# A helical minibinder on the surface of hemerythrin

The binder covers a largely hydrophobic stretch of helix on hemerythrin from *Magelona berkeleyi*, together with the adjoining loops and part of the next helix. It is an 88-residue minibinder that meets this surface mainly with its second and third helices. Nothing here rests on binding measurements; every structure and every effect is a prediction.

Target sequence: MPSYKCPEPYVWDCSFRTFYQQIDEDHKGLFLATFTVAAFPFSKSALKNLNAVMIQHFVNEENIMKRAEYVGFPEHKKIHDEFLAKLAGFSCPVGQGDIDFAKQWLVDHVKNIDFKYKRQL

Starting binder: MLTENERLYEKYKRRFAELEEEVSEDDDEDGDGDGDEREELISRLRRASRAFDRQFSRLSPREQRRLLALFEAMFEEMAEEYRRIRRR

Co-folded model of the target and the binder:
């Protein structure tokens, strides 16, 4: 799967659009939450928020996939569960390696994995 | 013309700047470890300020509200970190 360049500043832009309004709005929130941890790696509140918005987004997205009977749902959920497990291991101060990983993961996940469900939900 | 979210952002910027100034003005009370911790806190505050300044106007009103909702807790965390450094 290709690796995409992270935007600078780290903000959702139109290249990430899935064209599903709820999902695109959730993704804007994920970029913001990830940026907030990157800007303030010592903040427990920022990290707690990132975990919370990621969990809620994955629940929302998975429910949309299930309702649409998207054939890729089981594999997509596995990717989500693996990332949440990784994210749950982050602790403050969040290291630069973990920050870089989360920033790159989100960009690549949207463009490589989420884009697979375009026109199918 | 400033929106409500922009007004609140400017208020938080002033609060963080005041904390940074307080930390900077307290620099003559230690010789070693506390000085390093204070400099690191100042660096964290400045880095965060620059990052948020670059991003805030690019956010939608909803994104701005979500970020602003975190600022009180983040400020309290930094203020408490400064108080811990002072007690040493």
């Amino acid at each position: 799967m290709p690796s995409y360049k992270c935007p600078e500043p780290y903000v959702w832009d139109c290249s990430f659009r899935t064209f599903y309004q709820q999902i695109d709005e959730d993704h804007k929130g994920l970029f913001l939450a990830t940026f907030t941890v990157a800007a303030f790696p010592f903040s427990k509140s920022a990290l707690k928020n990132l975990n919370a918005v990621m969990i809620q987004h994955f629940v929302n997205e998975e429910n949309i996939m299930k309702r649409a009977e998207y054939v890729g749902f089981p594999e997509h959920k596995k990717i989500h569960d693996e990332f949440l497990a990784k994210l749950a291991g982050f602790s403050c101060p969040v290291g630069q390696g973990d920050i870089d990983f989360a920033k790159q993961w989100l960009v690549d996940h949207v463009k490589n994995i989420d884009f697979k469900y375009k026109r199918q939900l | 013309m400033l929106t409500e979210n922009e007004r609140l952002y400017e208020k938080y910027k002033r609060r963080f700047a005041e904390l940074e100034e307080e930390v900077s003005e307290d620099d003559d009370e230690d010789g070693d470890g506390d000085g390093d911790e204070r400099e690191e806190l100042i660096s964290r505050l400045r880095r965060a300020s620059r990052a948020f300044d670059r991003q805030f106007s690019r956010l939608s009103p909803r994104e701005q509200r979500r970020l602003l909702a975190l600022f009180e807790a983040m400020f309290e965390e930094m203020a408490e970190e400064y108080r811990r450094i002072r007690r040493r």

Each mutant is made from, and compared with, the parent sequence, meaning the best design up to that point.

## The serine turn

The mutant carrying L59F and E77A is expected to be a far weaker binder, and it is set aside. In the parent, Leu59 rests on the target's Leu32, while Glu77 hydrogen-bonds to the target's Ser43 and Ser45 and to the backbone of Lys44 and Ser45. Alanine cannot make those bonds, and phenylalanine needs more room than leucine. The mutant finds no reliable placement on the target, and either mutation could be responsible.

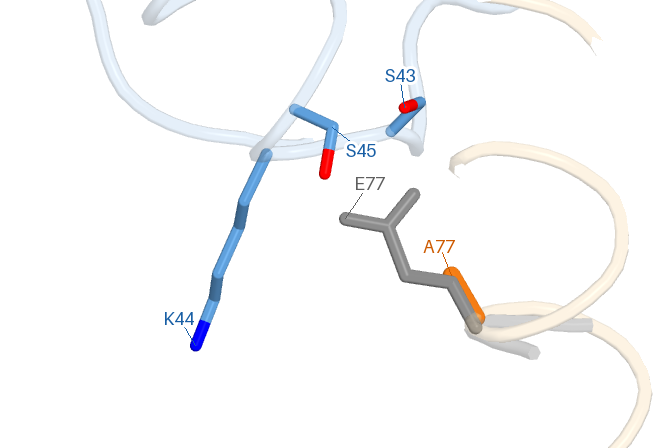
E77A laid onto the parent's pose beside target Ser43, Lys44 and Ser45, with the old side chain gray, the new one orange and the target's residues blue. The close-ups each come from a single predicted structure, whose polar contacts are dashed; the text follows the consensus of the predictions, so the two can differ.

With S49M and E77D, a stronger binder is expected, and this becomes the parent sequence. Asp77 keeps the hydrogen bonds of glutamate on a shorter, less flexible side chain, while binder position 49 makes no lasting contact as either residue. Elsewhere, the binder's Leu59 reaches target Val11 and its Arg66 bonds to the backbone of target Glu25, though its Met74 leaves target Thr36. A closer fit at the turn is plausible, but the two mutations are not separated.

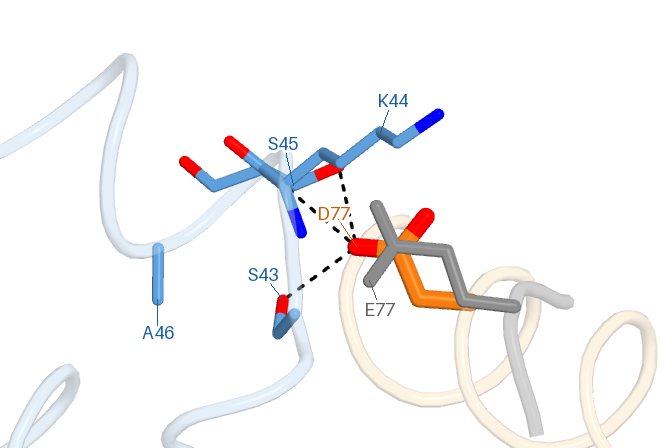
E77D beside target Ser43, Lys44, Ser45 and Ala46.

R62Q together with D77I gives what is expected to be a much weaker binder, so the parent stays. Glutamine lacks the charge for the salt bridge between binder Arg62 and target Glu25, and isoleucine offers only hydrocarbon to the polar turn. No dependable model of the complex emerges, and both losses may contribute.

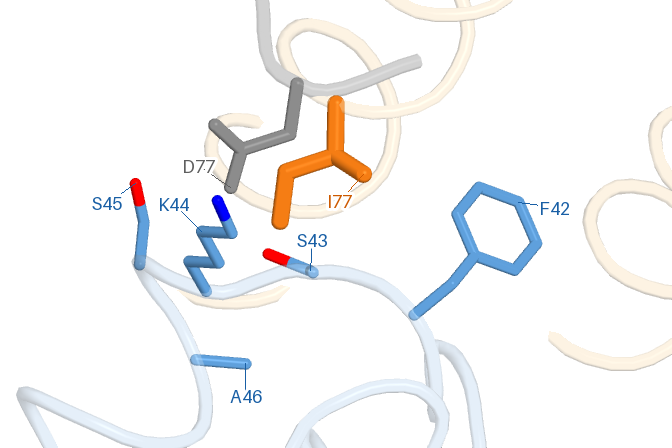
D77I laid onto the parent's pose near target Phe42, Ser43, Lys44 and Ser45.

D77N on its own is expected to be a far weaker binder and is discarded. Asparagine nearly matches aspartate in shape, yet the mutant has no well-defined position on the target. The target's Lys44 and Ser45 begin a helix, where exposed backbone NH groups favor a negatively charged acceptor. The likely requirement is therefore a carboxylate, which fits the success of glutamate and aspartate and the poor showing of mutants with alanine, isoleucine or asparagine.

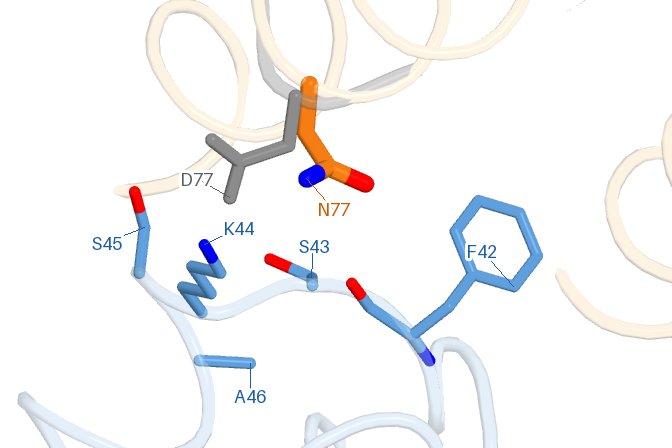
D77N laid onto the parent's pose near target Phe42, Ser43, Lys44 and Ser45.

## The helix face and its rim

A51M is expected to make a stronger binder, and it is carried forward. On the binder's second helix, Ala51 touches only the target's Phe35. Methionine keeps that contact and extends to target Ala38 and Ala39, while binder Met74 regains target Thr36. The longer, flexible side chain probably covers hydrophobic surface that a methyl group leaves open.

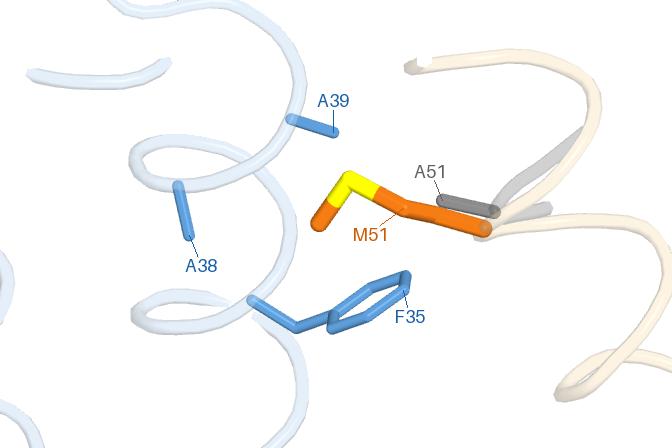
A51M beside target Phe35, Ala38 and Ala39.

The mutant with E63N and M78I is expected to be a stronger binder and takes over as parent. Binder Glu63 lies against target Lys28, whereas Asn63 hydrogen-bonds to the backbone of target Glu25. Ile78, like the methionine before it, sits on the target's Phe40 and Phe42.

The whole binder also shifts. Its Leu41 meets target Phe42, and its Arg44 leaves that ring to bond with the backbone of target Ala38 and Ala39. Binder Phe16 loses target Phe40, and binder Ala48 loses target Ala39. The gain may come from this new seating, and neither mutation can claim it alone.

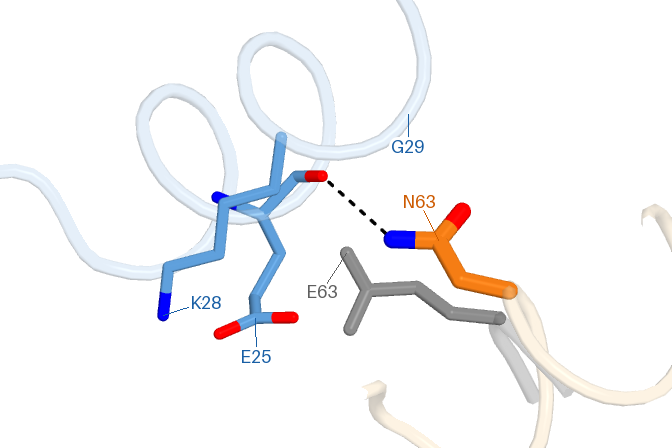
E63N near target Glu25, Lys28 and Gly29, with the old binder laid onto the new pose.

## The outer surface and the phenylalanine loop

E4R with F75H is expected to bind about as well as the parent, which is retained. Neither position, on the binder's first and third helices, holds a steady contact with the target before or after. Binder Met51 picks up target Pro9 and the backbone of binder Ala73 loses its bond to target Ser45, with no evident net effect.

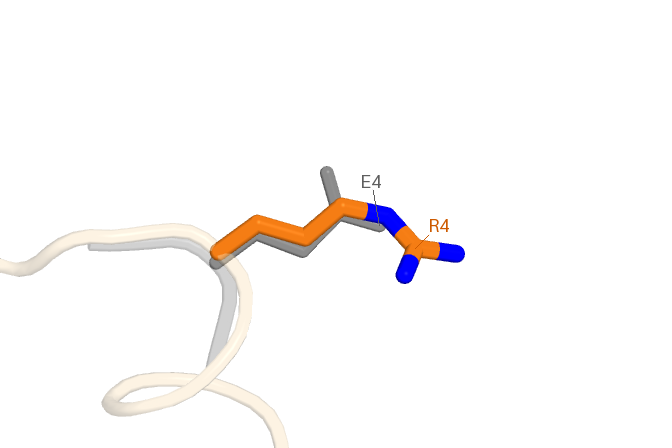
E4R, with no target residue close enough to be drawn.

For D34Q and R54A, expected binding is essentially unchanged, and neither is adopted. Both lie on the binder's second helix without engaging the target, so removing their charges costs no direct interaction. Binder Met51 again gains target Pro9.

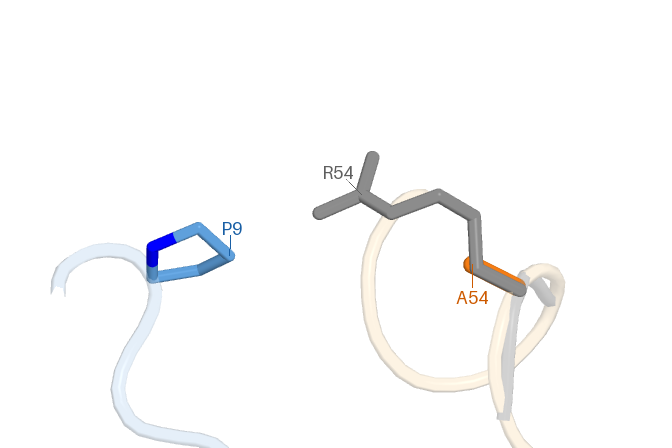
R54A near target Pro9.

Combining R44G and E81M yields an expected weaker binder, and the parent stands. Binder Arg44 bonds to the backbone of target Ala38 and Ala39, at the end of their helix, and leans on target Pro41. Glycine merely grazes target Ala39 and Phe40. Met81 keeps the contact of Glu81 with target Phe42, while binder Leu70 slips off target Ser45. Losing the arginine's bonds is the more visible explanation, although the change at 81 may matter too.

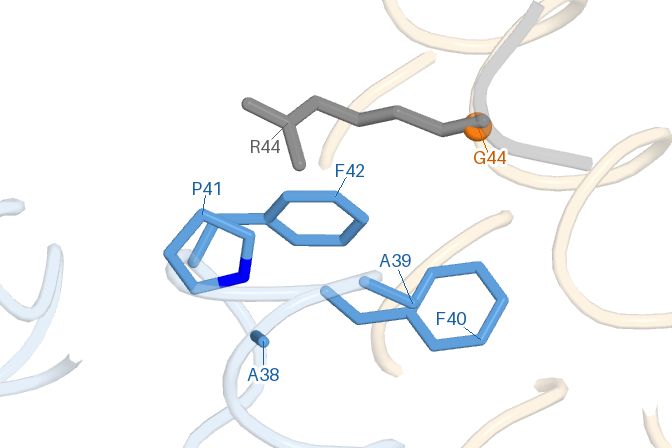
R44G beside target Ala38, Ala39, Phe40, Pro41 and Phe42.

The D28I and D32A mutant is expected to be neither stronger nor weaker, and it is not kept. These aspartates lie in the binder's acidic loop and at the start of its second helix. Neither they nor their replacements settle against the target, which probably explains the indifference.

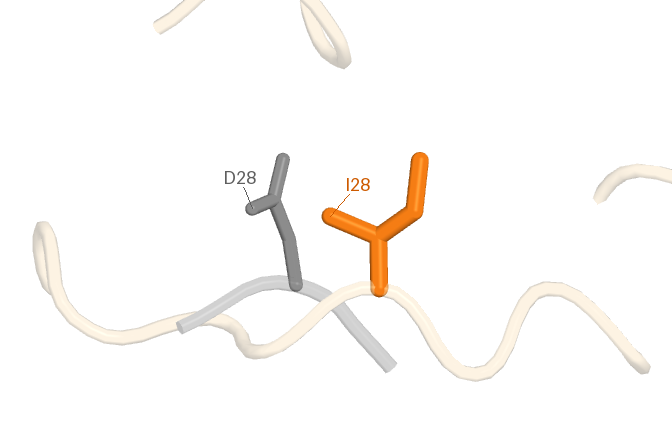
D28I, with no target residue near enough to be drawn.

## The hydrophobic center and its neighbors

A weaker binder is expected from A48G and F52L, so both are left behind. Binder Ala48 fits against the target's Phe35 and Phe40, which glycine only brushes. Binder Phe52 spans target Leu32 and Phe35, but leucine reaches only Phe35. The binder's Leu45 also loses target Phe40, its Met51 trades target Val11 for Pro9, and its Asn63 loses its backbone bond. Both mutations remove hydrophobic volume, which probably loosens the center of the interface.

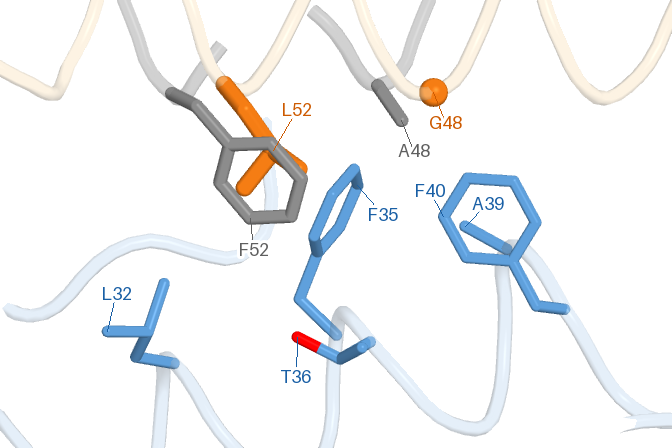
F52L and A48G beside target Leu32, Phe35, Thr36, Ala39 and Phe40.

R54A alone is expected to match the parent, which remains in place. Neither arginine nor alanine makes a persistent contact from this binder position, in agreement with the earlier double mutant.

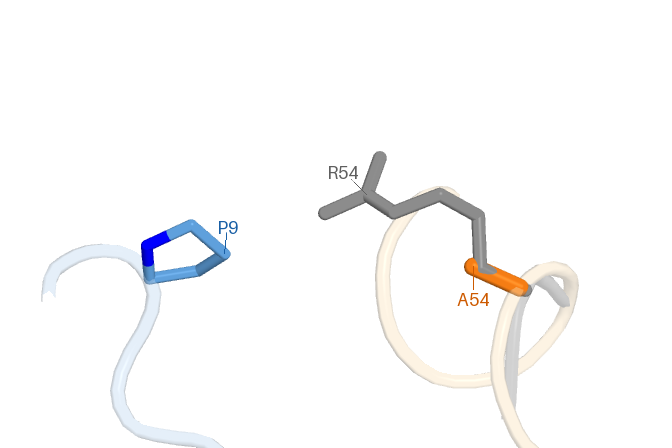
R54A with target Pro9 nearby.

With L67I and A73F, expected binding stays about level, and the parent is kept. Binder Ile67 covers target Leu32 as leucine does, so either branching pattern seems acceptable. The backbone bond from binder Ala73 to target Ser45 gives way to a glancing touch by Phe73, and binder Met51 gains target Pro9. That backbone bond appears dispensable.

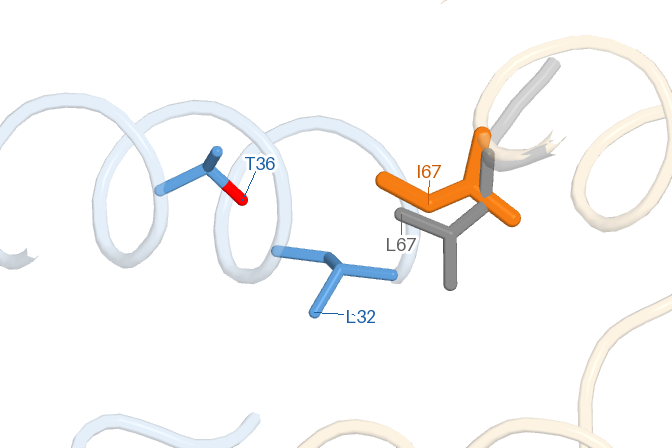
L67I beside target Leu32 and Thr36.

The pair M74Q and E81V is expected to produce a weaker binder and is dropped. Binder Met74 lies across the target's Thr36 and Phe40, whereas glutamine keeps only Phe40. Val81 still touches target Phe42. A polar amide probably suits this greasy patch less well than methionine, though the effect cannot be separated from the loss of Glu81.

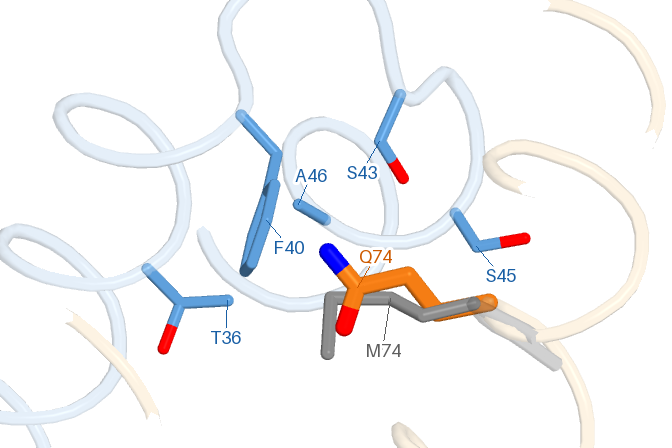
M74Q near target Thr36, Phe40, Ser43 and Ser45.

D36A plus I78V leaves expected binding much as it is, and neither enters the parent sequence. Binder position 36 has no stable contact in either form. Val78 reaches the target's Phe40 and Phe42 just as isoleucine does, and binder Phe52 adds target Thr36. A slightly smaller hydrophobic side chain seems sufficient for these rings.

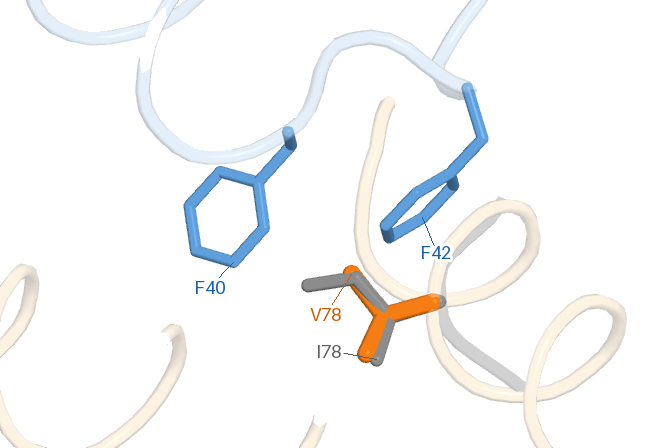
I78V beside target Phe40 and Phe42.

A binder of similar strength is expected from M51F and R66V, so the parent continues. In its current pose, Met51 touches the target's Val11, Leu32 and Phe35; phenylalanine exchanges Leu32 for Pro9. Binder Arg66 rests on target Val53 and bonds to Gln56, while valine only skims target Asn49 and Val53. Binder Ala48 also loses target Phe35. The contacts do not show whether these changes are minor or cancel out.

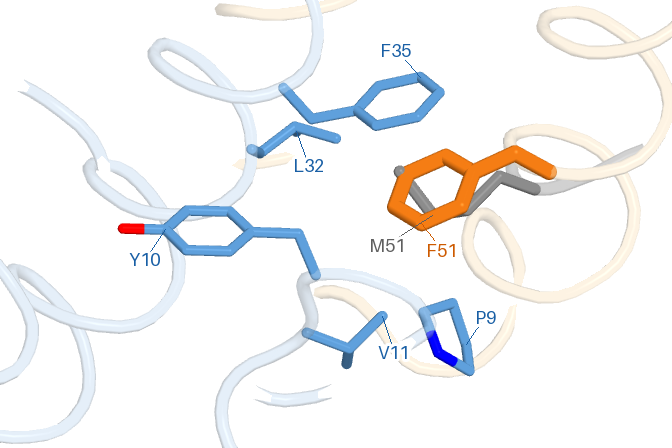
M51F among target Pro9, Tyr10, Val11, Leu32 and Phe35.

A48G paired with E81T is expected to be a weaker binder and is not adopted. Gly48 loses target Phe35 and scarcely meets Ala39 and Phe40, while Thr81 stays on target Phe42. The binder's Arg44 gives up its backbone bonds and moves to Phe42, joined by binder Glu40. Binder Phe16 gains target Phe40, and Met51 loses target Val11. Both Gly48 mutants fare worse, suggesting that alanine's methyl group and helix-forming tendency matter. Every mutant lacking Glu81 also fares worse, however, and neither position is tested alone.

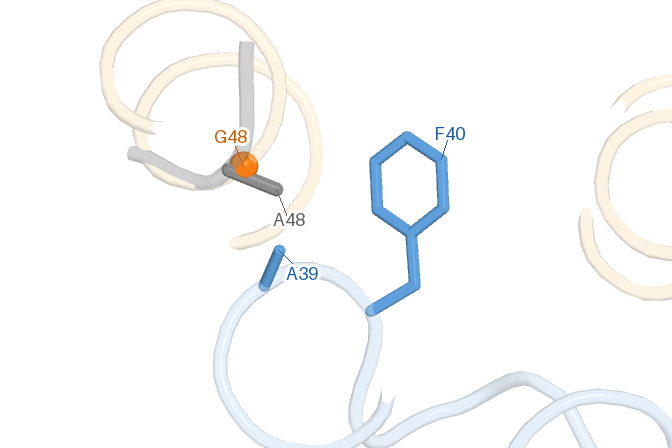
A48G beside target Ala39 and Phe40, with the old binder laid onto the new pose.

## What the hemerythrin surface asks for

The best design carries S49M, A51M, E63N, E77D and M78I. It is expected to be a far stronger binder than the starting sequence, and its interface is predicted with confidence.

Final binder: MLTENERLYEKYKRRFAELEEEVSEDDDEDGDGDGDEREELISRLRRAMRMFDRQFSRLSPRNQRRLLALFEAMFEDIAEEYRRIRRR

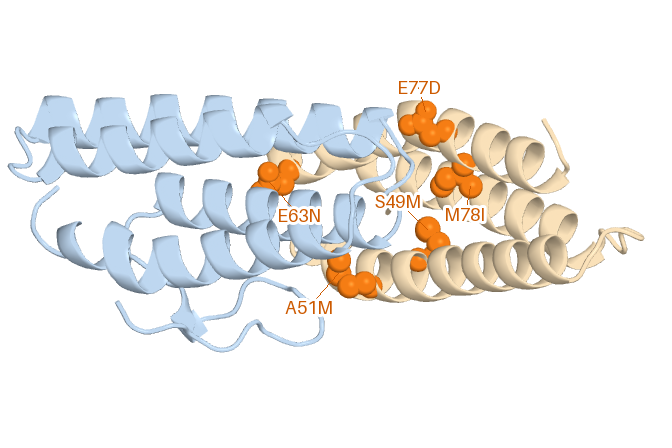
The whole final complex, with the target pale blue, the binder pale orange and side chains that differ from the start as orange spheres.

The predictions favor a carboxylate at binder position 77, facing the target's Ser43, Lys44 and Ser45. Aspartate and glutamate both serve, while even the closely related asparagine does not.

Over the target's Val11, Leu32, Phe35, Thr36, Phe40 and Phe42, they favor continuous hydrophobic cover. This means alanine at binder position 48, a large side chain such as methionine or phenylalanine at 51, phenylalanine at 52 and methionine at 74. Leucine or isoleucine suits 67, and isoleucine or valine suits 78.

At the rim, the favored design bonds to the target's backbone through Arg44 and Asn63, and its Arg62 pairs with target Asp26. Binder positions 4, 28, 32, 34, 36, 54 and 75 tolerate the substitutions tried.

The predictions argue most clearly against a neutral residue at 77. With less certainty, because these mutations come in pairs, they also argue against glycine at 44 or 48, a smaller side chain at 52, a polar one at 74 and replacement of Glu81.